# Fitting a nanobody to the surface of a VapC toxin

The surface covered by this nanobody was a patch of helices and adjoining loops, with hydrophobic side chains interspersed among charged groups and exposed backbone. It belonged to a VapC family toxin of a type II toxin-antitoxin system from a Planctomycetaceae bacterium.

Target sequence: MSGSPPVGDPGAHVTPSAPSAPSALPQILVPDACMGVKWFVPETDAADARRLLAPRFSLHVPTSFFTESASVLQRKVAVDGTLSEADGLAAFQLLRTVPVTVHPTTPLLEAASRIGVRYRRPVYDSLYLVLASSLGGRVVTADKRLYHGAHGGPLDFLVLWVTDPL

Starting nanobody: QVQLQESGGGLVQAGGSLRLSCAAAGRTSGIYLRGWFRQAPGKEREFVGTMLWEYDRTYYADSVKGRFIISRDNAKNTVYLQMNSLKPEDTAVYYCAAIDDSVVGGRYRWYWGQGTQVTVSS

The two are predicted to dock like this:
């Protein structure tokens, strides 16, 4: 607390400071579409997904996040029957109001294609991973294919599961 | 089960103000979001604004930003919509909504009030 230096930085020990809040820069997270839907559709792990809405996080998404989120909601309405048409529209309207930084997909596509070929992952999953890598952040997901495609391999440092500590 | 009751609607001149209230009753412990939607005749229901309960964060539709303010009174279990600088385009039935965190049987729980009419005359 008061006067505590940052761990792992010898230079920080030369200027102890008063107690204050933790390091102030917002932590960068890249939620995928399943996380965004969980914010407003109370399904499995929805409460854990809502942790991302805390003010300490800076949320970033590729443009395709919104197309994918609309597709997830449409499936819940039209295929699964777990969501009424009116409630699906309401959930999507709410999703669009969350303050996220939206990144165009075009500058990401070449890198996402190369990552997809190298690590044998779908391009749309690779878009999230490339964005997180470029920002020094991490993808948060409840999609088992995205998570297990990265977890335990060379991209492990880029991915968090929906219930992981943030 | 949650019951939502809106009040405070009425007739107001353009440029005027009106405050809507939405009281919640019943089992409310799982409610994490309360908000407002509206529906004008012949149009689809549209989002107006919402409050995420845990973080006191409010979100608004672009058409009402800067004019409408959501607030709450926890003691009364009530959410308010303060509507300022009203325009004829704001004329609609206003609905209170709430989302329950309890997932049972694979369907989520949205609750809706019966609506209150707001009419803005030119």

All structures and binding outcomes described here were computed, and none was measured. Numbering runs sequentially along each chain and follows no antibody scheme. Each step mutated the current lead, the best design up to that point.

## Step 1: Y59G, I99L and G106S

Together, Y59G, I99L and G106S left predicted binding about unchanged. Glycine at 59 in CDR2 gave up a contact with target P99, while in CDR3 leucine at 99 lay against target F40 instead of P42. Neither residue at 106 made a lasting contact. The effects may have been small or may have cancelled, and the starting design remained the current lead.

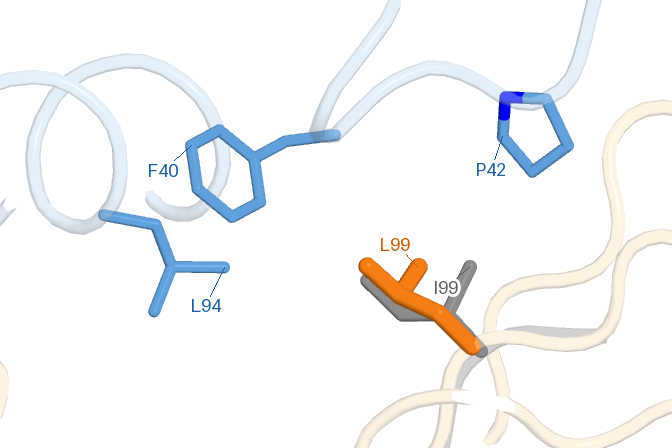
I99L beside target F40, P42 and L94, with the old side chain gray, the new one orange and target residues blue. The close-ups each come from a single predicted structure, whose polar contacts are dashed; the description keeps to bonds found in a majority of the models.

## Step 2: S102Y

S102Y also made little difference to predicted binding. Neither serine nor tyrosine at this CDR3 position engaged the target consistently, which probably explained the tolerance for a larger side chain. The mutation was not kept.

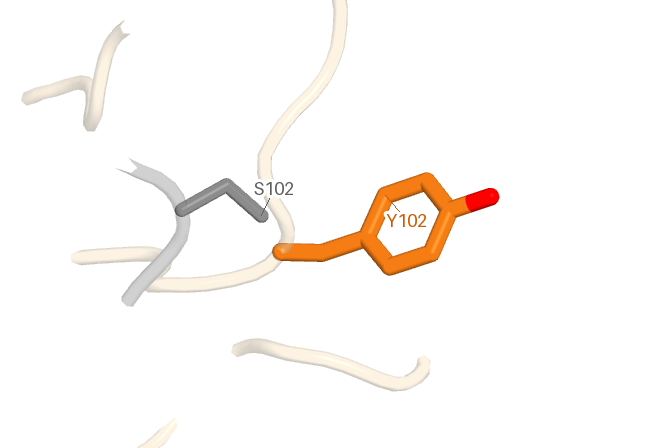
S102Y, with no target residue near enough to draw.

## Step 3: L33I, R57F and Y108N

The combination of L33I, R57F and Y108N was predicted to impair binding and was discarded. In the lead, binder L33 touched target F40 and L94, binder R57 hydrogen-bonded to the backbone of target L53, and binder Y108 covered target V41, P42 and L83. The variant could not be placed reliably. Phenylalanine lacks arginine's side-chain donors and asparagine offers little hydrophobic surface, but no single mutation could be blamed.

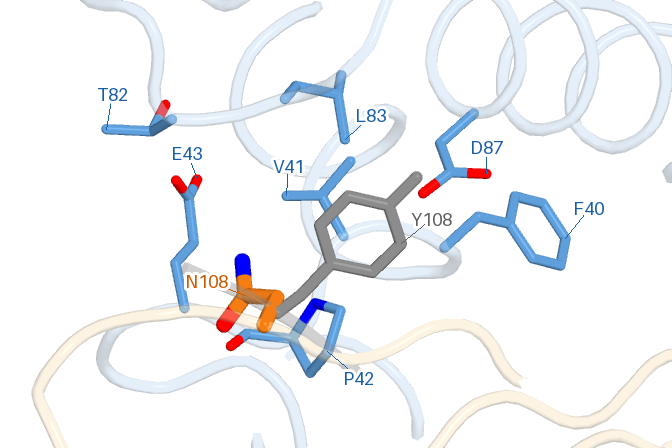
Y108N, superimposed on the earlier design's pose, near target V41, P42, T82 and L83.

## Step 4: Y32S

Y32S gave a poorer predicted binder and was dropped. This CDR1 tyrosine had rested against target R50 and hydrogen-bonded to the backbone of target W39. Serine was probably too short to do either, although the variant's pose was too uncertain to confirm this.

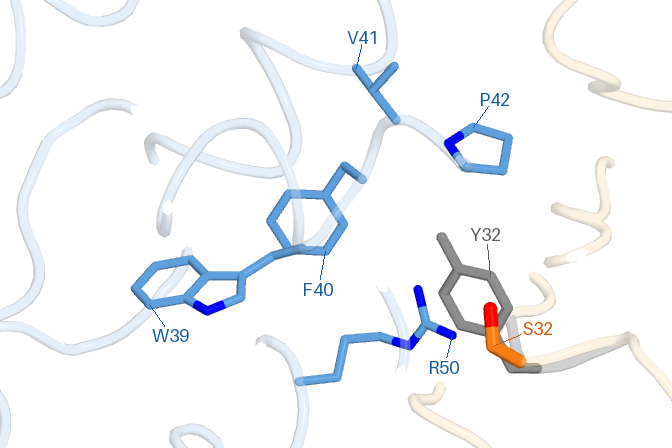
Y32S with target W39, F40, P42 and R50.

## Step 5: R107E, Y108M and W110V

With R107E, Y108M and W110V, predicted binding was greatly reduced, and the lead stayed. Binder R107 had donated a hydrogen bond to the backbone of target G81, binder Y108 had covered the target loops, and binder W110 had lain against helical target residues D87, A90, A91 and L94. No dependable pose emerged. Reversing a charge and removing two aromatic side chains plausibly dismantled much of the CDR3 interface.

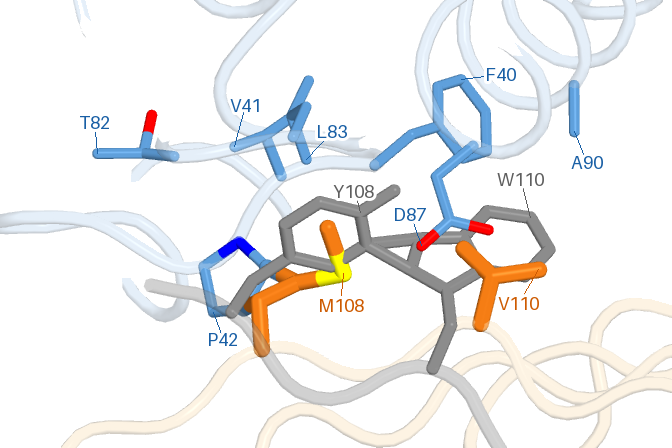
Y108M and W110V among target F40, V41, P42, L83, D87 and A90.

## Step 6: W110E

W110E alone was expected to reduce affinity sharply and was rejected. The variant had no reliable pose, but the old contacts suggested a reason. Glutamate would bring a negative charge near target D87 and cover the nonpolar target A90, A91 and L94 poorly.

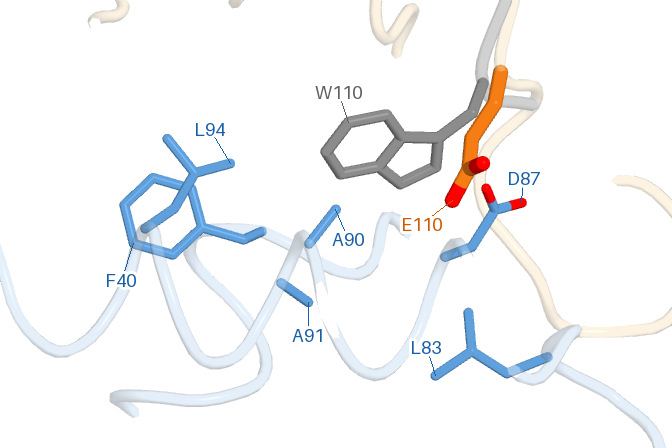
W110E, overlaid on the earlier design's pose, with target F40, D87, A90, A91 and L94.

## Step 7: W110Y

W110Y was predicted to improve binding greatly, and the variant became the current lead. Tyrosine preserved the contacts with target D87, A90, A91 and L94. It also hydrogen-bonded to the backbone of target F40, while its own backbone bonded to target D87. Elsewhere, binder E54 gained a salt bridge with target R50. The smaller ring apparently retained the hydrophobic cover while allowing a better polar fit.

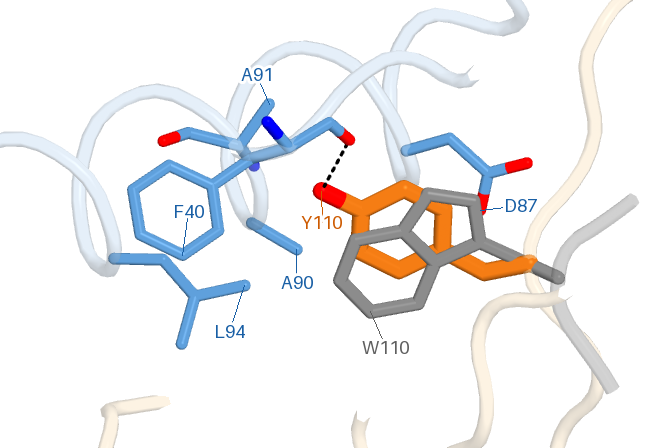
W110Y with target F40, D87, A90, A91 and L94.

## Step 8: D101E, Y108K and Y110R

D101E, Y108K and Y110R produced a far poorer predicted binder, which was set aside. Binder D101 had formed a salt bridge with target R50. Binder Y108 had contacted target V41, P42, E43 and T82, sharing a backbone hydrogen bond with the last. The new arrangement was uncertain. Glutamate conserved the charge at 101, so placing two cations on largely nonpolar patches seemed the likelier cause.

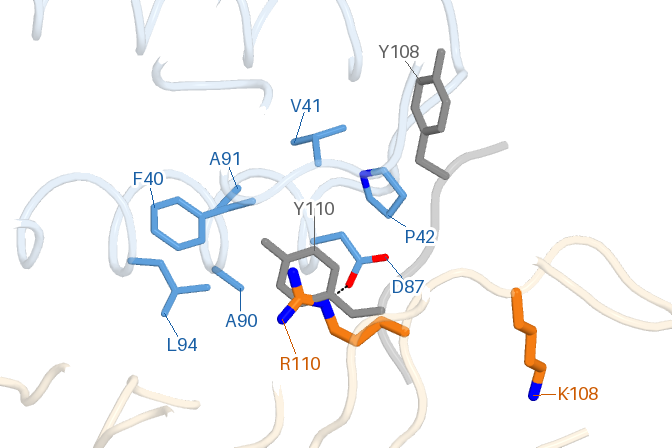
Y110R and Y108K near target F40, V41, P42, D87 and L94.

## Step 9: Y32F

Y32F was inferior by the score and was not retained. Phenylalanine still met target R50 but no longer touched target P42. Binder I99 also lost its contact with target F40, although binder R57 gained one with target P55. The hydroxyl appeared to matter, perhaps by positioning the ring. Its hydrogen bond to target W39 was not evident in this lead, so a broken bond could not simply be assumed.

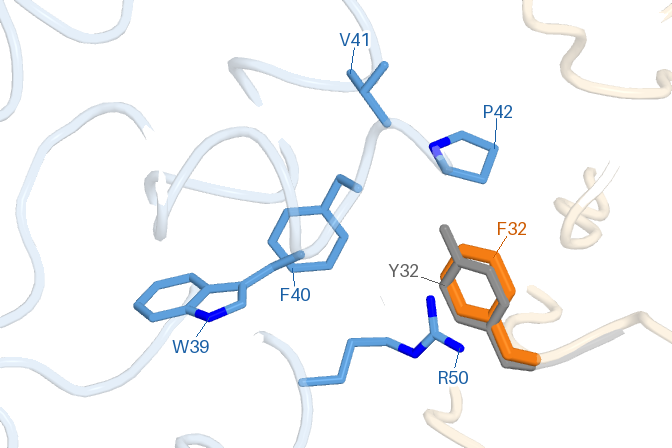
Y32F beside target W39, F40, P42 and R50.

## Step 10: Y55A, Y59R and Y110H

Predicted binding fell steeply with Y55A, Y59R and Y110H, and none was carried forward. In CDR2, Y55 had rested on target L53 and A54, and binder Y59 on target P99. Histidine at 110 would probably cover the target helix less well and fall short of the target F40 backbone. Without a trustworthy pose or separate variants, the loss could not be apportioned.

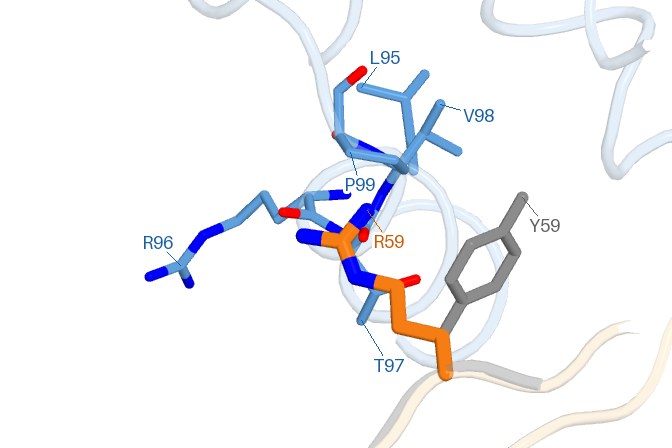
Y59R, placed on the earlier design's pose, alongside target residues L95 to P99.

## Step 11: Y32K, L33I and Y110G

Y32K, L33I and Y110G were predicted to impair binding severely, leaving the lead in place. No convincing complex was obtained. Lysine at 32 would put a positive charge beside target R50, isoleucine at 33 would alter the branching against target F40 and L94, and glycine at 110 would leave no side chain against the target helix. Any of these could have contributed.

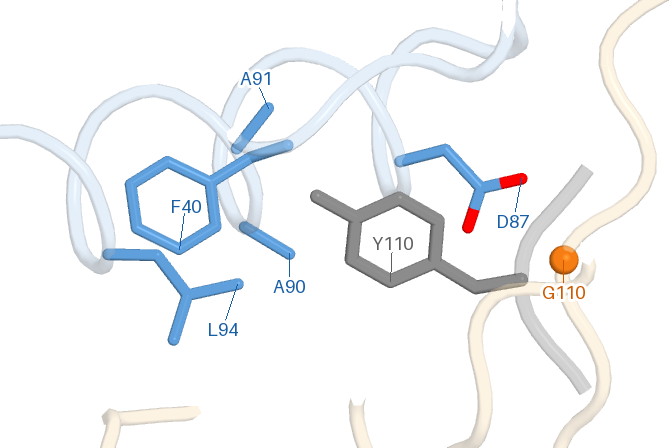
Y110G with target F40, D87, A90, A91 and L94.

## Step 12: D100A, S102Y and Y108V

D100A, S102Y and Y108V were together expected to enhance affinity, and all three entered the current lead. Valine at 108 kept the contacts with target V41 and P42 and the backbone hydrogen bond with T82, and it met target L83 in place of packing against E43 and T82. Binder position 100 only grazed target P42 before and after, and 102 still had no stable partner.

A compact hydrophobic side chain may have suited these loops, or removing the charge at 100 may have helped CDR3. The step did not separate these possibilities, though S102Y alone had earlier been neutral.

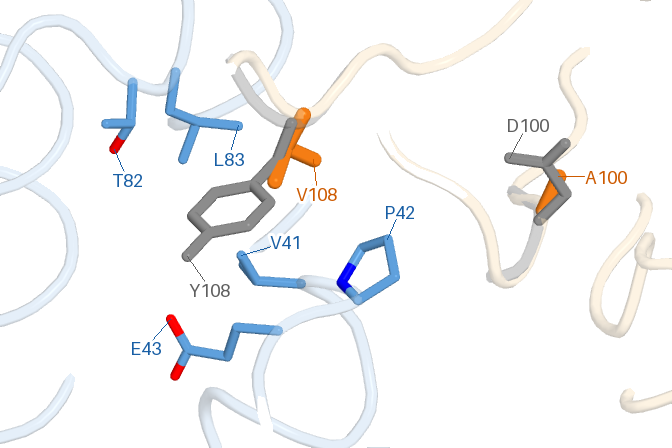
Y108V and D100A near target V41, P42, E43, T82 and L83.

## Step 13: V103I

After V103I, predicted binding was essentially unchanged, so valine stayed. Both side chains merely brushed target P42, and the extra carbon apparently found nothing useful to cover.

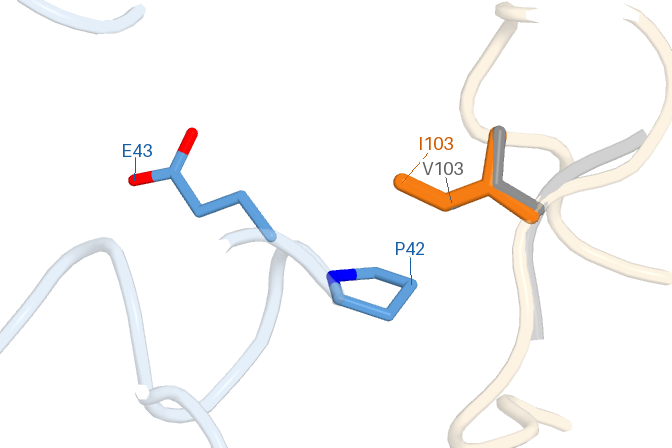
V103I beside target P42 and E43.

## Step 14: Y102S, V108Y and Y110W

The reversions Y102S, V108Y and Y110W reduced predicted binding and were not adopted. Binder S102 grazed target P42, binder Y108 again exchanged target L83 for E43 and T82, and binder R107 gained a contact with target T82. Tryptophan at 110 covered the same helix residues as tyrosine but lacked the bond from its backbone to target D87. Here it did bond to the target F40 backbone, so that bond alone was unlikely to explain tyrosine's advantage in step 7.

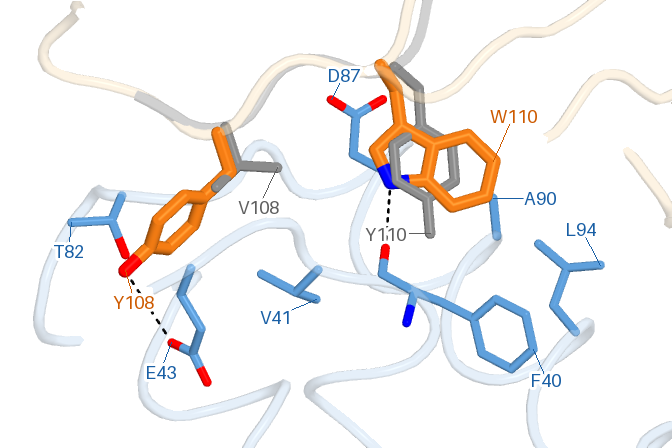
Y110W and V108Y among target F40, V41, E43, T82, D87 and L94.

## Step 15: W53F

W53F yielded a better predicted binder, which became the current lead. Neither ring at this CDR2 position made a persistent target contact. Neighbouring binder E54 gained packing against target R50, while binder L33 lost touch with target L94. The benefit may have come indirectly through the shape of the loop, but the contacts did not establish this.

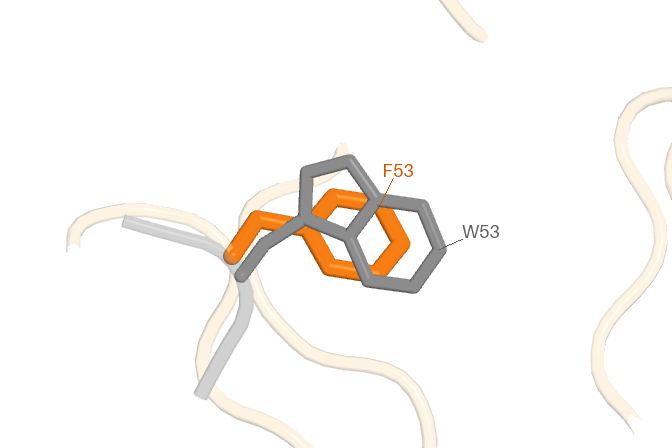
W53F, with no target residue close enough to show.

## Step 16: Y32L

Y32L was expected to reduce affinity markedly and was rejected. Leucine still lay against target R50 but lost the hydrogen bond to the target W39 backbone, and binder E54 lost its packing against the same arginine. Taken with the serine and phenylalanine variants, this suggested that the site favored both the ring and its hydroxyl.

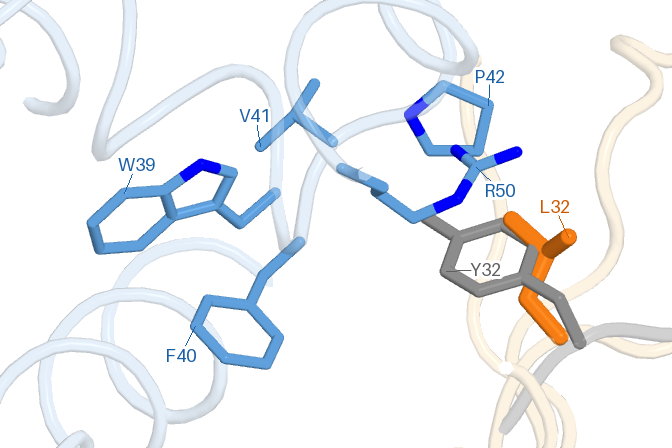
Y32L with target W39, F40, P42 and R50.

## Step 17: F53L

F53L had no appreciable effect on predicted binding, and phenylalanine was retained. Leucine likewise made no lasting target contact, suggesting that binder position 53 did not need an aromatic ring.

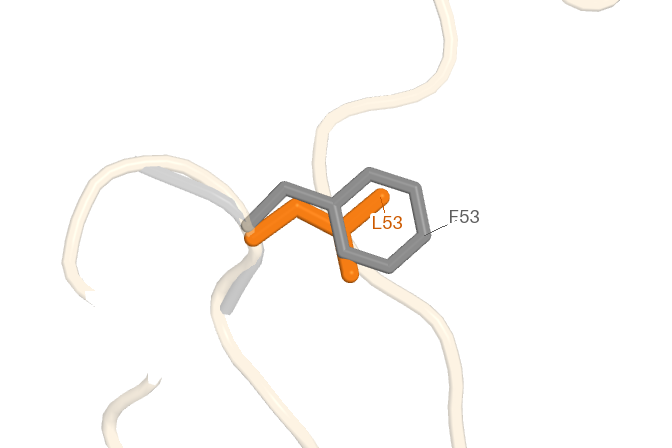
F53L in the binder, with no target residue within drawing range.

## The final design

The best design was the lead from step 15. It carried W53F, D100A, S102Y, Y108V and W110Y and was a far better predicted binder than the starting nanobody, with a confidently modelled interface.

Final sequence: QVQLQESGGGLVQAGGSLRLSCAAAGRTSGIYLRGWFRQAPGKEREFVGTMLFEYDRTYYADSVKGRFIISRDNAKNTVYLQMNSLKPEDTAVYYCAAIADYVVGGRVRYYWGQGTQVTVSS

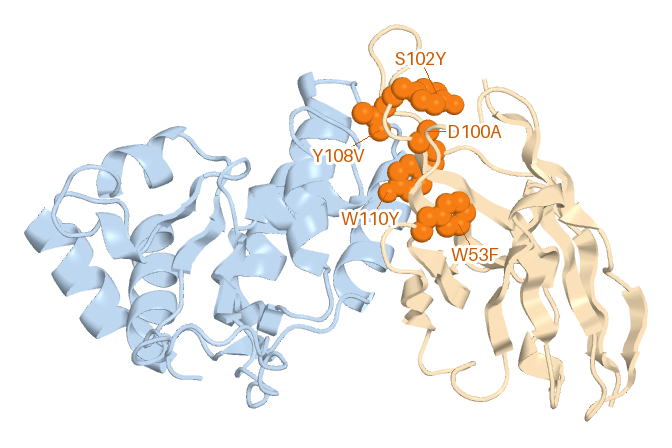
The final complex, with the target pale blue, the binder pale orange and side chains that differ from the start shown as orange spheres.

## What this target wants from a binder

The predictions most clearly favored tyrosine at binder positions 110 and 32. At 110 it covered the target helix from D87 to L94 and bonded to the target F40 backbone, while at 32 it lay against target R50 and bonded to the target W39 backbone. Valine at 108 suited target V41, P42 and L83, although it was tested only alongside other mutations. At binder position 53, which made no steady contact, phenylalanine was preferred to tryptophan, and leucine did about as well as phenylalanine.

Other contacts in the final model were never tested singly. Framework F37, F47 and W112 supplied aromatic cover for the target helix around A90 and L94. Binder L33 and I99 offered hydrophobic side chains to target F40, and binder L52, Y55 and Y59 covered target L53 to P55 and P99. Binder E54 paired with target R50, while binder R57 and R107 donated hydrogen bonds to target backbone.

The predictions disfavored losing either the ring or the hydroxyl at binder position 32, and placing glutamate at 110. Every combination that put a small or basic residue at 110 also fared much worse. Overall, they favored well-fitted hydrophobic contacts combined with hydrogen bonds to exposed target backbone, rather than bulk alone.